The starting design is a 74-residue helical minibinder modeled against a Nudix hydrolase domain-containing protein from Haloferacaceae.

Target sequence: MERQMGAPPGIDGEWTVDNDGVVRRRNRRDLDSETFDRLASRIRNGLDWGVAGLCERDGAVLLVRQDGKWVLPGGGVEAGESKTEALVREMREETGLDATVGSLLVVTEQTFTHGDDHATFHFAIYDTAVAGDLTDDPGLEDEAIADVSWFETLPADTLDRGLIRFLRGR

Starting binder sequence: MLSPAGREVLRSIIWEMNFFKLDKEEMRSLVRSTLKYEFGSDEDEIEEVLDEVDPEEKEELLRILAELMDEDDE

Predicted complex (target, then binder):
Amino acid sequence: MERQMGAPPGIDGEWTVDNDGVVRRRNRRDLDSETFDRLASRIRNGLDWGVAGLCERDGAVLLVRQDGKWVLPGGGVEAGESKTEALVREMREETGLDATVGSLLVVTEQTFTHGDDHATFHFAIYDTAVAGDLTDDPGLEDEAIADVSWFETLPADTLDRGLIRFLRGR
Amino acid sequence: MLSPAGREVLRSIIWEMNFFKLDKEEMRSLVRSTLKYEFGSDEDEIEEVLDEVDPEEKEELLRILAELMDEDDE
């Protein structure tokens, strides 16, 4: 079924779509020792997975305004959480909505290397359903989120805009 | 505002910039490493691009990067 769609747009790196339809993106970057040590330390000290949800409802996608752009709701997986638990928590914190996490859609792997050493960060996007309306606001806890909205047409300043369009068109 | 080399390096590292919450020195190091190893830039070009990409303007840089990704989709 994937033969009729264009290749997923994105950053330079290796792309595959597996037999279950999961998009897998892999990037490797060789770094000097000081940069590698900083990034690898963050990954090894508990931030090796992030998650986000692709929420579609009535032909629109739920996005949050963060750091001057629109992104899928999500965040890092914390110690003691599953990826599903993290996504439910992040959805509540960023949008106030209750999420039901569905199938895996995308896994991105970013591997940093220096010499024979390496560290890999992983980021997963899940098909996600949400209950409730944005007017049901239980109090947003994260002031870094400047706005939350549904978009039928994705704004131009949407991170991964092309990938999201690809996923919607399947 | 950004040179062609500046735009291309930012396009190359958009995931790292977005997902790692880079501090100023991490961003400068990543830009330098990418220009040297992926684009073959000499030190003069590297320093010129580093002057263009100001980590303290992170929000504006991420907005520009999102727009660059949209241009590639068109």
């Amino acid at each position: 079924m994937e033969r009729q769609m264009g290749a997923p747009p994105g950053i330079d790196g290796e792309w595959t779509v597996d037999n279950d339809g999961v998009v897998r993106r892999r990037n490797r970057r060789d770094l000097d020792s000081e940069t590698f040590d900083r990034l690898a330390s963050r990954i090894r000290n508990g931030l090796d997975w992030g998650v986000a949800g692709l929420c579609e409802r009535d032909g629109a996608v739920l996005l949050v305004r963060q750091d001057g752009k629109w992104v899928l709701p999500g965040g890092g997986v914390e110690a003691g959480e599953s990826k599903t638990e993290a996504l439910v928590r992040e959805m509540r914190e960023e949008t106030g909505l209750d999420a039901t996490v569905g199938s895996l859609l995308v896994v991105t792997e970013q591997t940093f290397t220096h010499g024979d050493d390496h560290a890999t960060f992983h980021f997963a996007i899940y098909d996600t359903a949400v209950a409730g309306d944005l007017t049901d606001d239980p109090g947003l806890e994260d002031e870094a989120i400047a706005d939350v909205s549904w978009f039928e047409t994705l704004p131009a300043d949407t991170l991964d805009r092309g990938l999201i369009r690809f996923l919607r068109g399947r | 505002m950004l040179s062609p080399a500046g735009r291309e390096v930012l396009r190359s590292i958009i995931w790292e910039m977005n997902f790692f919450k880079l501090d100023k020195e991490e961003m400068r190091s990543l830009v330098r490493s990418t220009l040297k190893y992926e684009f073959g830039s000499d030190e003069d070009e590297i320093e010129e691009v580093l002057d263009e990409v100001d980590p303290e303007e992170k929000e504006e840089l991420l907005r520009i990067l999102a727009e660059l990704m949209d241009e590639d989709d068109e």

Binder helix 1 lies across the target's strands, with Trp15 against target Ile11, Arg25 and Thr108, and Phe19 and Phe20 against a patch that includes target Phe112, Phe121 and Phe123. Helix 2 runs beside target Arg29 and the helix bearing Thr35, Arg38 and Arg42. Helix 4 reaches the target's surface around Asp67 and Asp157. All structures here are computed, and every statement about binding is a prediction drawn from a modeled interface, with nothing measured.

The first variant, p.Ser29Met in helix 2, is predicted to bind more tightly than the start. Serine packs on and hydrogen bonds to target Thr35, whereas methionine gives up that bond and lies along target Glu34, Thr35 and Arg38. Binder Asp23 and Glu26 also gain salt bridges to target Arg38. The broader packing probably outweighs the lost bond, and this variant becomes the running best.

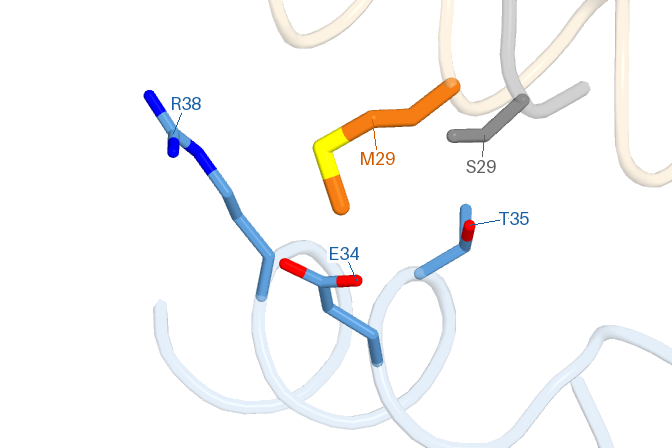
The p.Ser29Met site with target Glu34, Thr35 and Arg38, showing the old side chain in gray, the new one in orange and target residues in blue. In every panel, a dashed line is a polar contact in that particular model; the description keeps to bonds found in a majority of the models.

With p.Asp70Ser in helix 4, predicted binding is unchanged. A salt bridge to target Arg161 gives way to a hydrogen bond with the backbone of target Ala156, while packing on Arg161 persists. The exchange appears even, and aspartate stays.

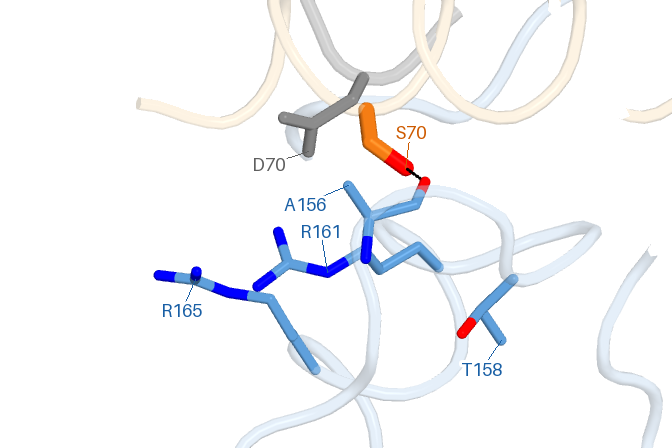
The p.Asp70Ser site with target Ala156, Thr158, Arg161 and Arg165.

The nearby p.Glu67Ile also leaves predicted affinity about the same. Glutamate only grazes target Ala156, and isoleucine packs on both Ala156 and Asp157. The added contact brings no evident benefit, so the running best stands.

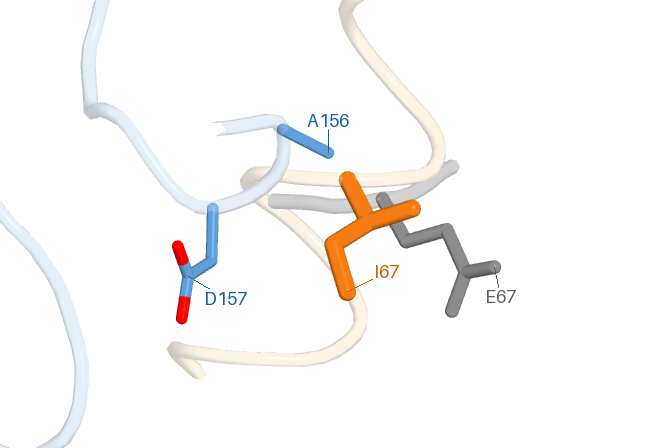
The p.Glu67Ile site with target Ala156 and Asp157.

Combining p.Leu22Met, p.Glu26Met and p.Arg63Trp is expected to reduce affinity. Binder positions 22, in a loop, and 63, in helix 4, make only glancing contact before and after. In helix 2, Met26 packs on target Arg38 and Leu39 but cannot keep glutamate's salt bridges to Arg38 and Arg42, and the bridge from binder Asp23 disappears too. Lost charge pairing is a plausible cause, although the mutations are not separated. None is kept.

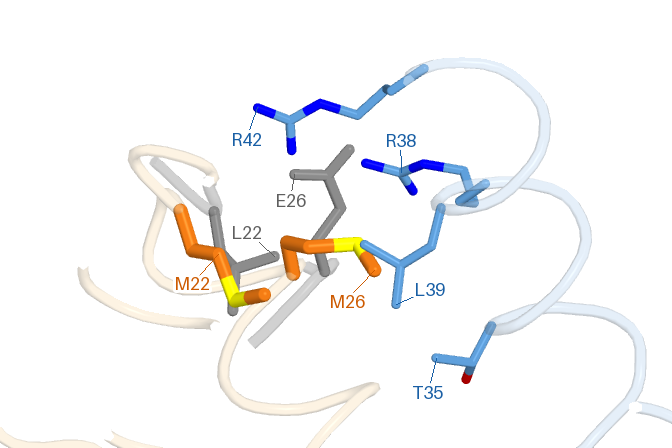
The p.Glu26Met and p.Leu22Met sites with target Thr35, Arg38, Leu39 and Arg42.

At the binder's C terminus, p.Glu74Tyr makes no appreciable difference to predicted binding. Tyrosine rests on target Arg165, which glutamate hardly reaches, but contact from a probably mobile chain end may be worth little. Glutamate is retained.

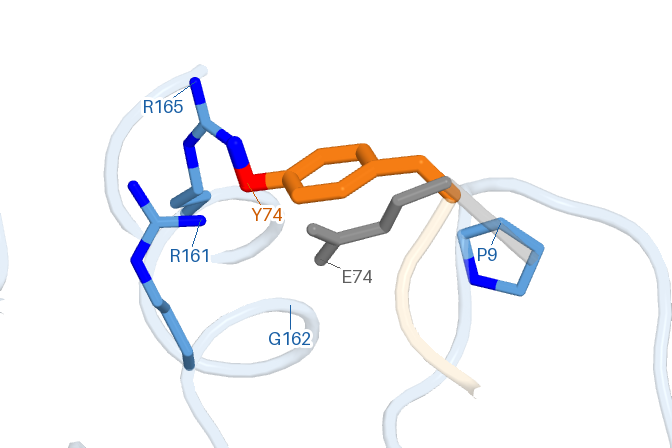
The p.Glu74Tyr site with target Pro9, Arg161, Gly162 and Arg165.

Predicted affinity decreases sharply with p.Trp15Ala in helix 1. In the running best, tryptophan packs on target Ile11 and Phe123. Alanine makes no consistent contact, and binder Asn18 loses its hydrogen bond to target Lys69. A methyl group probably leaves too much space unfilled, and the mutation is dropped.

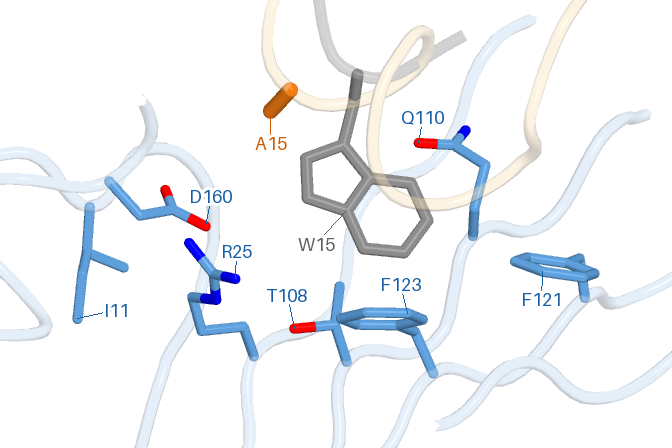
The p.Trp15Ala site with target Ile11, Arg25, Thr108, Gln110, Phe121, Phe123 and Asp160.

The charge reversal p.Glu59Lys in helix 4 is expected neither to help nor to hurt. Both side chains pack on target Asp67. Lysine removes a close pairing of like charges but forms no salt bridge, and water may screen the repulsion anyway. The running best is unchanged.

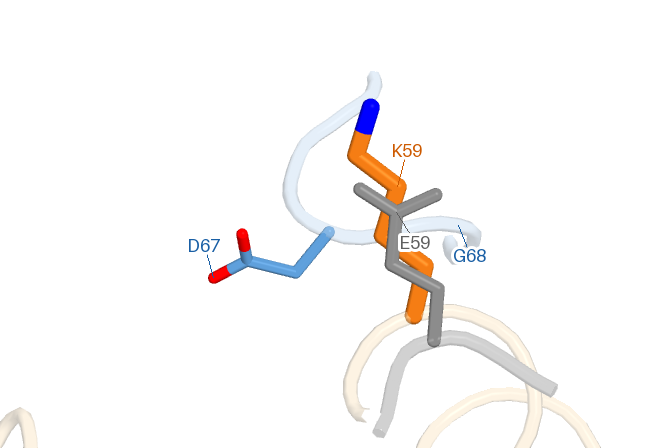
The p.Glu59Lys site with target Asp67 and Gly68.

A variant carrying p.Trp15Ala, p.Asn18Asp and p.Met29Leu is predicted to bind much more weakly. It cannot be placed reliably on the target, so its contacts are unknown. It alters the binder residues that meet target Ile11 and Phe123 (Trp15), Lys69 and Leu159 (Asn18), and Glu34, Thr35 and Arg38 (Met29). Ala15 alone is already costly, which leaves the effects of the other two unresolved. All three are discarded.

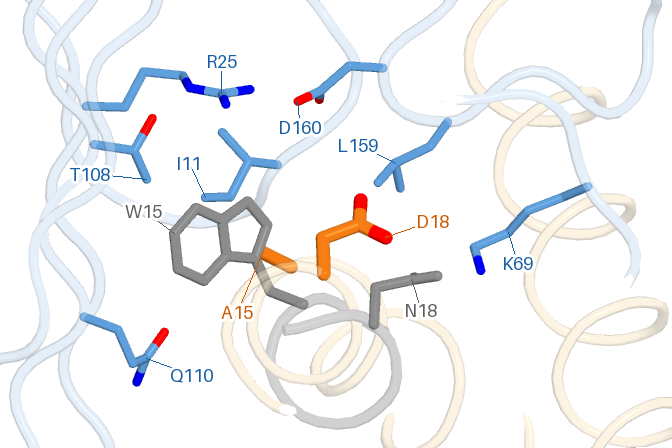
The p.Trp15Ala and p.Asn18Asp sites, overlaid on the earlier design's pose, with target Ile11, Arg25, Lys69, Thr108, Gln110, Leu159 and Asp160.

The single mutation p.Glu26Tyr is expected to hurt severely. Again no trustworthy pose emerges. Tyrosine removes the charge that pairs with target Arg38 and Arg42, and its ring may be hard to accommodate. Together with the earlier Met26 variant, this suggests a preference for an acid here, and glutamate stays.

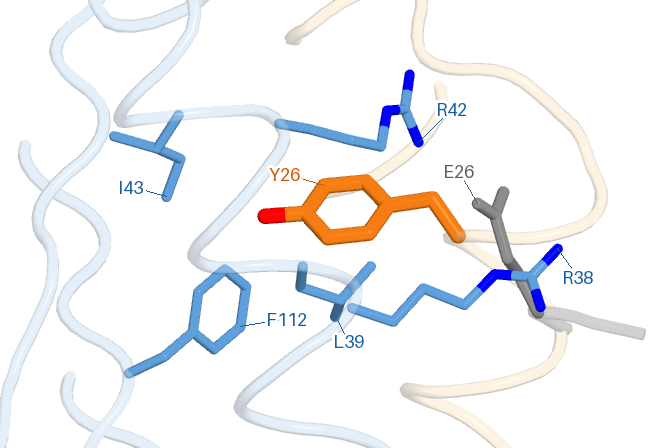
The p.Glu26Tyr site, overlaid on the earlier design's pose, with target Arg38, Leu39, Arg42, Ile43 and Phe112.

Predicted binding holds level with p.Glu67Asn. Asparagine packs on target Asp157 and hydrogen bonds to its backbone, while binder Met29 loses contact with target Arg38. Like isoleucine, it touches more than glutamate does without a net gain, and it is not adopted.

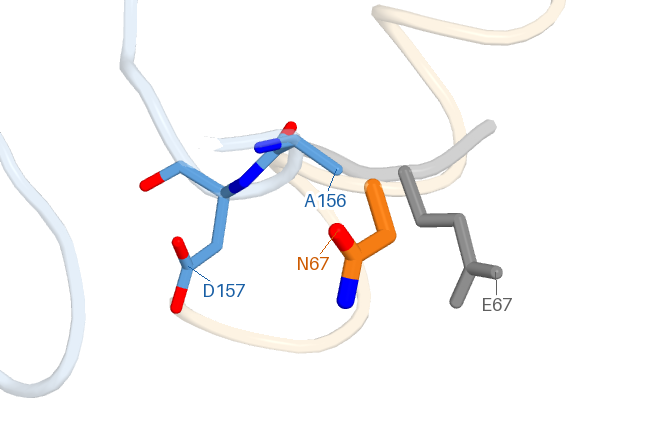
The p.Glu67Asn site with target Ala156 and Asp157.

In helix 2, p.Glu38Gln is expected to enhance affinity. Glutamate's salt bridge to target Arg29 is replaced by packing on target Asp30 and a hydrogen bond to its backbone. An amide can donate such a bond and brings no negative charge near the aspartate, which may explain the gain. Helix 1 contacts also shift, with binder Arg11 reaching target Asp12 and the backbone bond to target Arg29 passing from binder Ser12 to Val9. Gln38 joins Met29 in the running best.

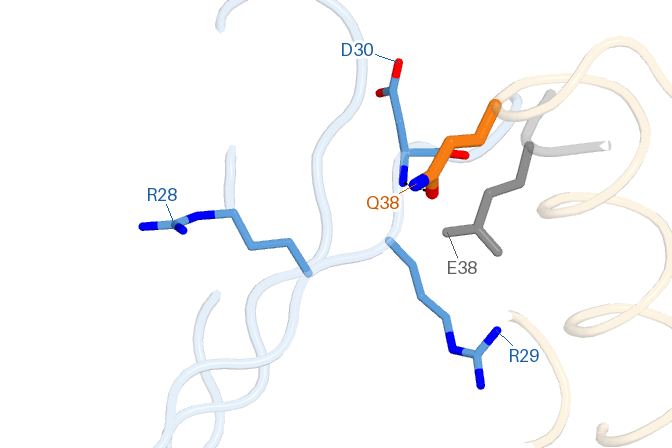
The p.Glu38Gln site with target Arg28, Arg29 and Asp30.

At the same position, p.Gln38Tyr brings a large decrease in predicted affinity. Tyrosine loses the hold on target Asp30 and merely brushes Arg28, and binder Glu16 loses its hydrogen bond to target Gln110 and its packing on Arg29. The ring seems a poor match for a site that suits a slender polar group. Glutamine remains.

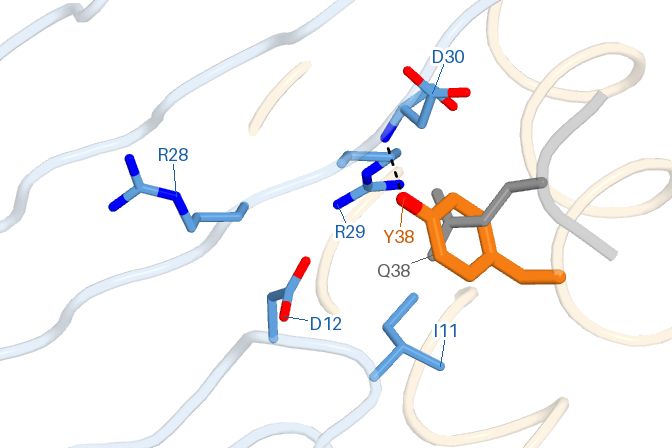
The p.Gln38Tyr site with target Ile11, Asp12, Arg28, Arg29 and Asp30.

Predicted binding is reduced by p.Glu16Met in helix 1. Glutamate forms a salt bridge with target Arg29 and a hydrogen bond with Gln110, while methionine only packs on Gln110 and Phe112. Binder Val9, Arg11 and Ile14 lose contacts as well. Packing apparently cannot replace these polar links, so Glu16 is kept.

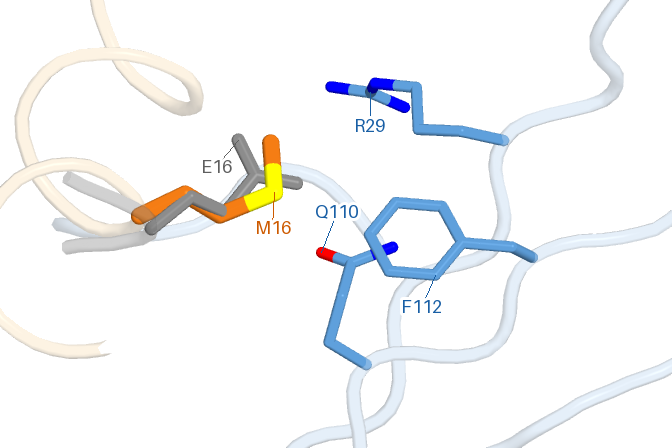
The p.Glu16Met site with target Arg29, Gln110 and Phe112.

Together, p.Asn18His, p.Leu62Met and p.Glu67Ile improve predicted binding. In helix 1, His18 keeps asparagine's packing on target Lys69 and Leu159, adds Val71, and hydrogen bonds to Lys69, a bond that Asn18 lacks in the running best. In helix 4, Met62 extends leucine's contact with target Lys69 to Asp67, and Ile67 reaches target Asp157. Ile67 was neutral alone in an earlier background, which points tentatively to the other two, but neither is isolated. All three enter the running best.

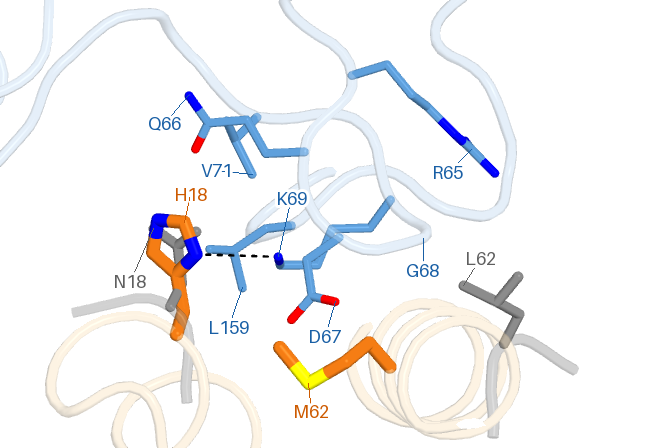
The p.Asn18His and p.Leu62Met sites with target Arg65, Gln66, Asp67, Gly68, Lys69, Val71 and Leu159.

With p.Trp15Met, predicted affinity increases. Tryptophan at this stage packs on target Thr108 and Phe123, whereas methionine only skims Arg25, Phe121, Phe123, Leu159 and Asp160, so its own contacts do not explain the gain. Binder Ser12 regains its backbone bond to target Arg29, and binder Phe19 trades target Phe123 for Leu47 and Trp49. A flexible side chain may let helix 1 settle while still filling space that alanine leaves empty. Met15 is carried forward.

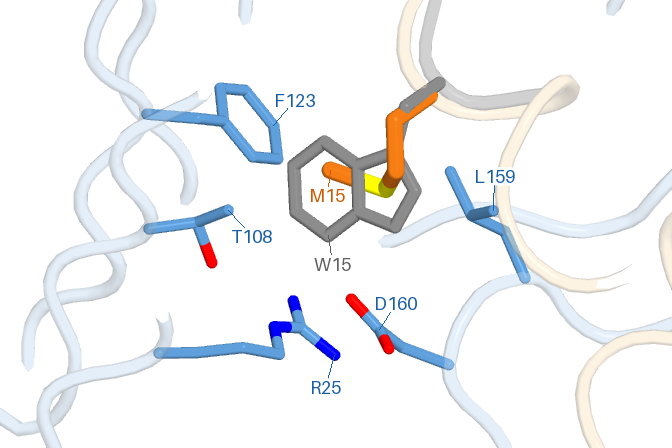
The p.Trp15Met site with target Arg25, Thr108, Phe123, Leu159 and Asp160.

One helical turn away, p.Ser12Leu is expected to reduce affinity greatly. Leucine keeps the backbone bond to target Arg29 but loses serine's additional hydrogen bond to it. It packs on target Asp12, while binder Arg11 loses its salt bridge to that residue. The larger nonpolar group probably disrupts this polar cluster, and serine is retained.

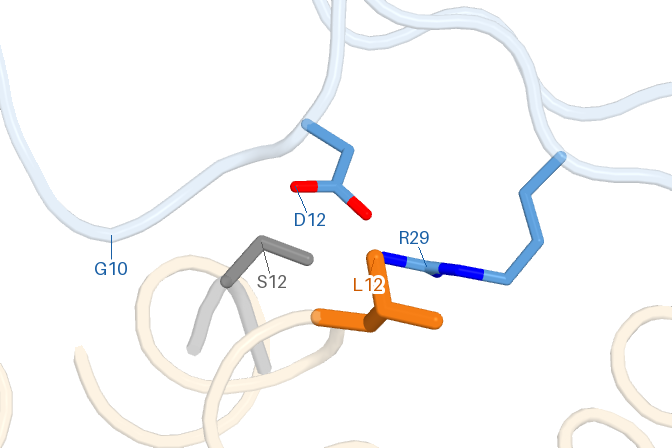
The p.Ser12Leu site with target Gly10, Asp12 and Arg29.

The best design overall carries p.Trp15Met, p.Asn18His, p.Ser29Met, p.Glu38Gln, p.Leu62Met and p.Glu67Ile. It is predicted to bind far more tightly than the start, with a confidently modeled interface.

Final binder sequence: MLSPAGREVLRSIIMEMHFFKLDKEEMRMLVRSTLKYQFGSDEDEIEEVLDEVDPEEKEELMRILAILMDEDDE

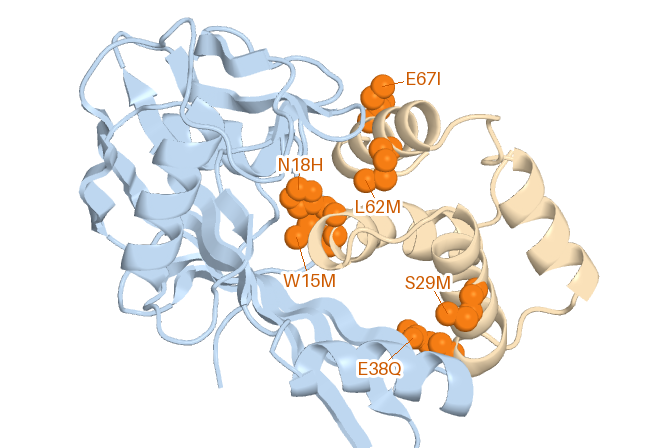
The final complex, with the target in pale blue, the binder in pale orange and side chains that differ from the start as orange spheres.

The predictions favor a binder with a nonpolar center flanked by well-matched polar groups. Binder Phe19 and Phe20, never varied, cover the patch around target Leu47, Phe112 and Phe121. Position 15 does best with flexible methionine, and position 29 with methionine along target Thr35 and Arg38. The target's arginines favor acids at binder position 16, facing Arg29, and position 26, facing Arg42. Position 12 suits a small hydrogen-bonding side chain, and position 38 an amide that reaches the backbone of target Asp30. Binder His18, Met62 and Ile67 are favored as a set, while single changes at positions 59, 67, 70 and 74 make little predicted difference. The changes to avoid are alanine at 15, leucine at 12, tyrosine at 26 or 38, and trading the salt bridges of Glu16 or Glu26 for nonpolar contact.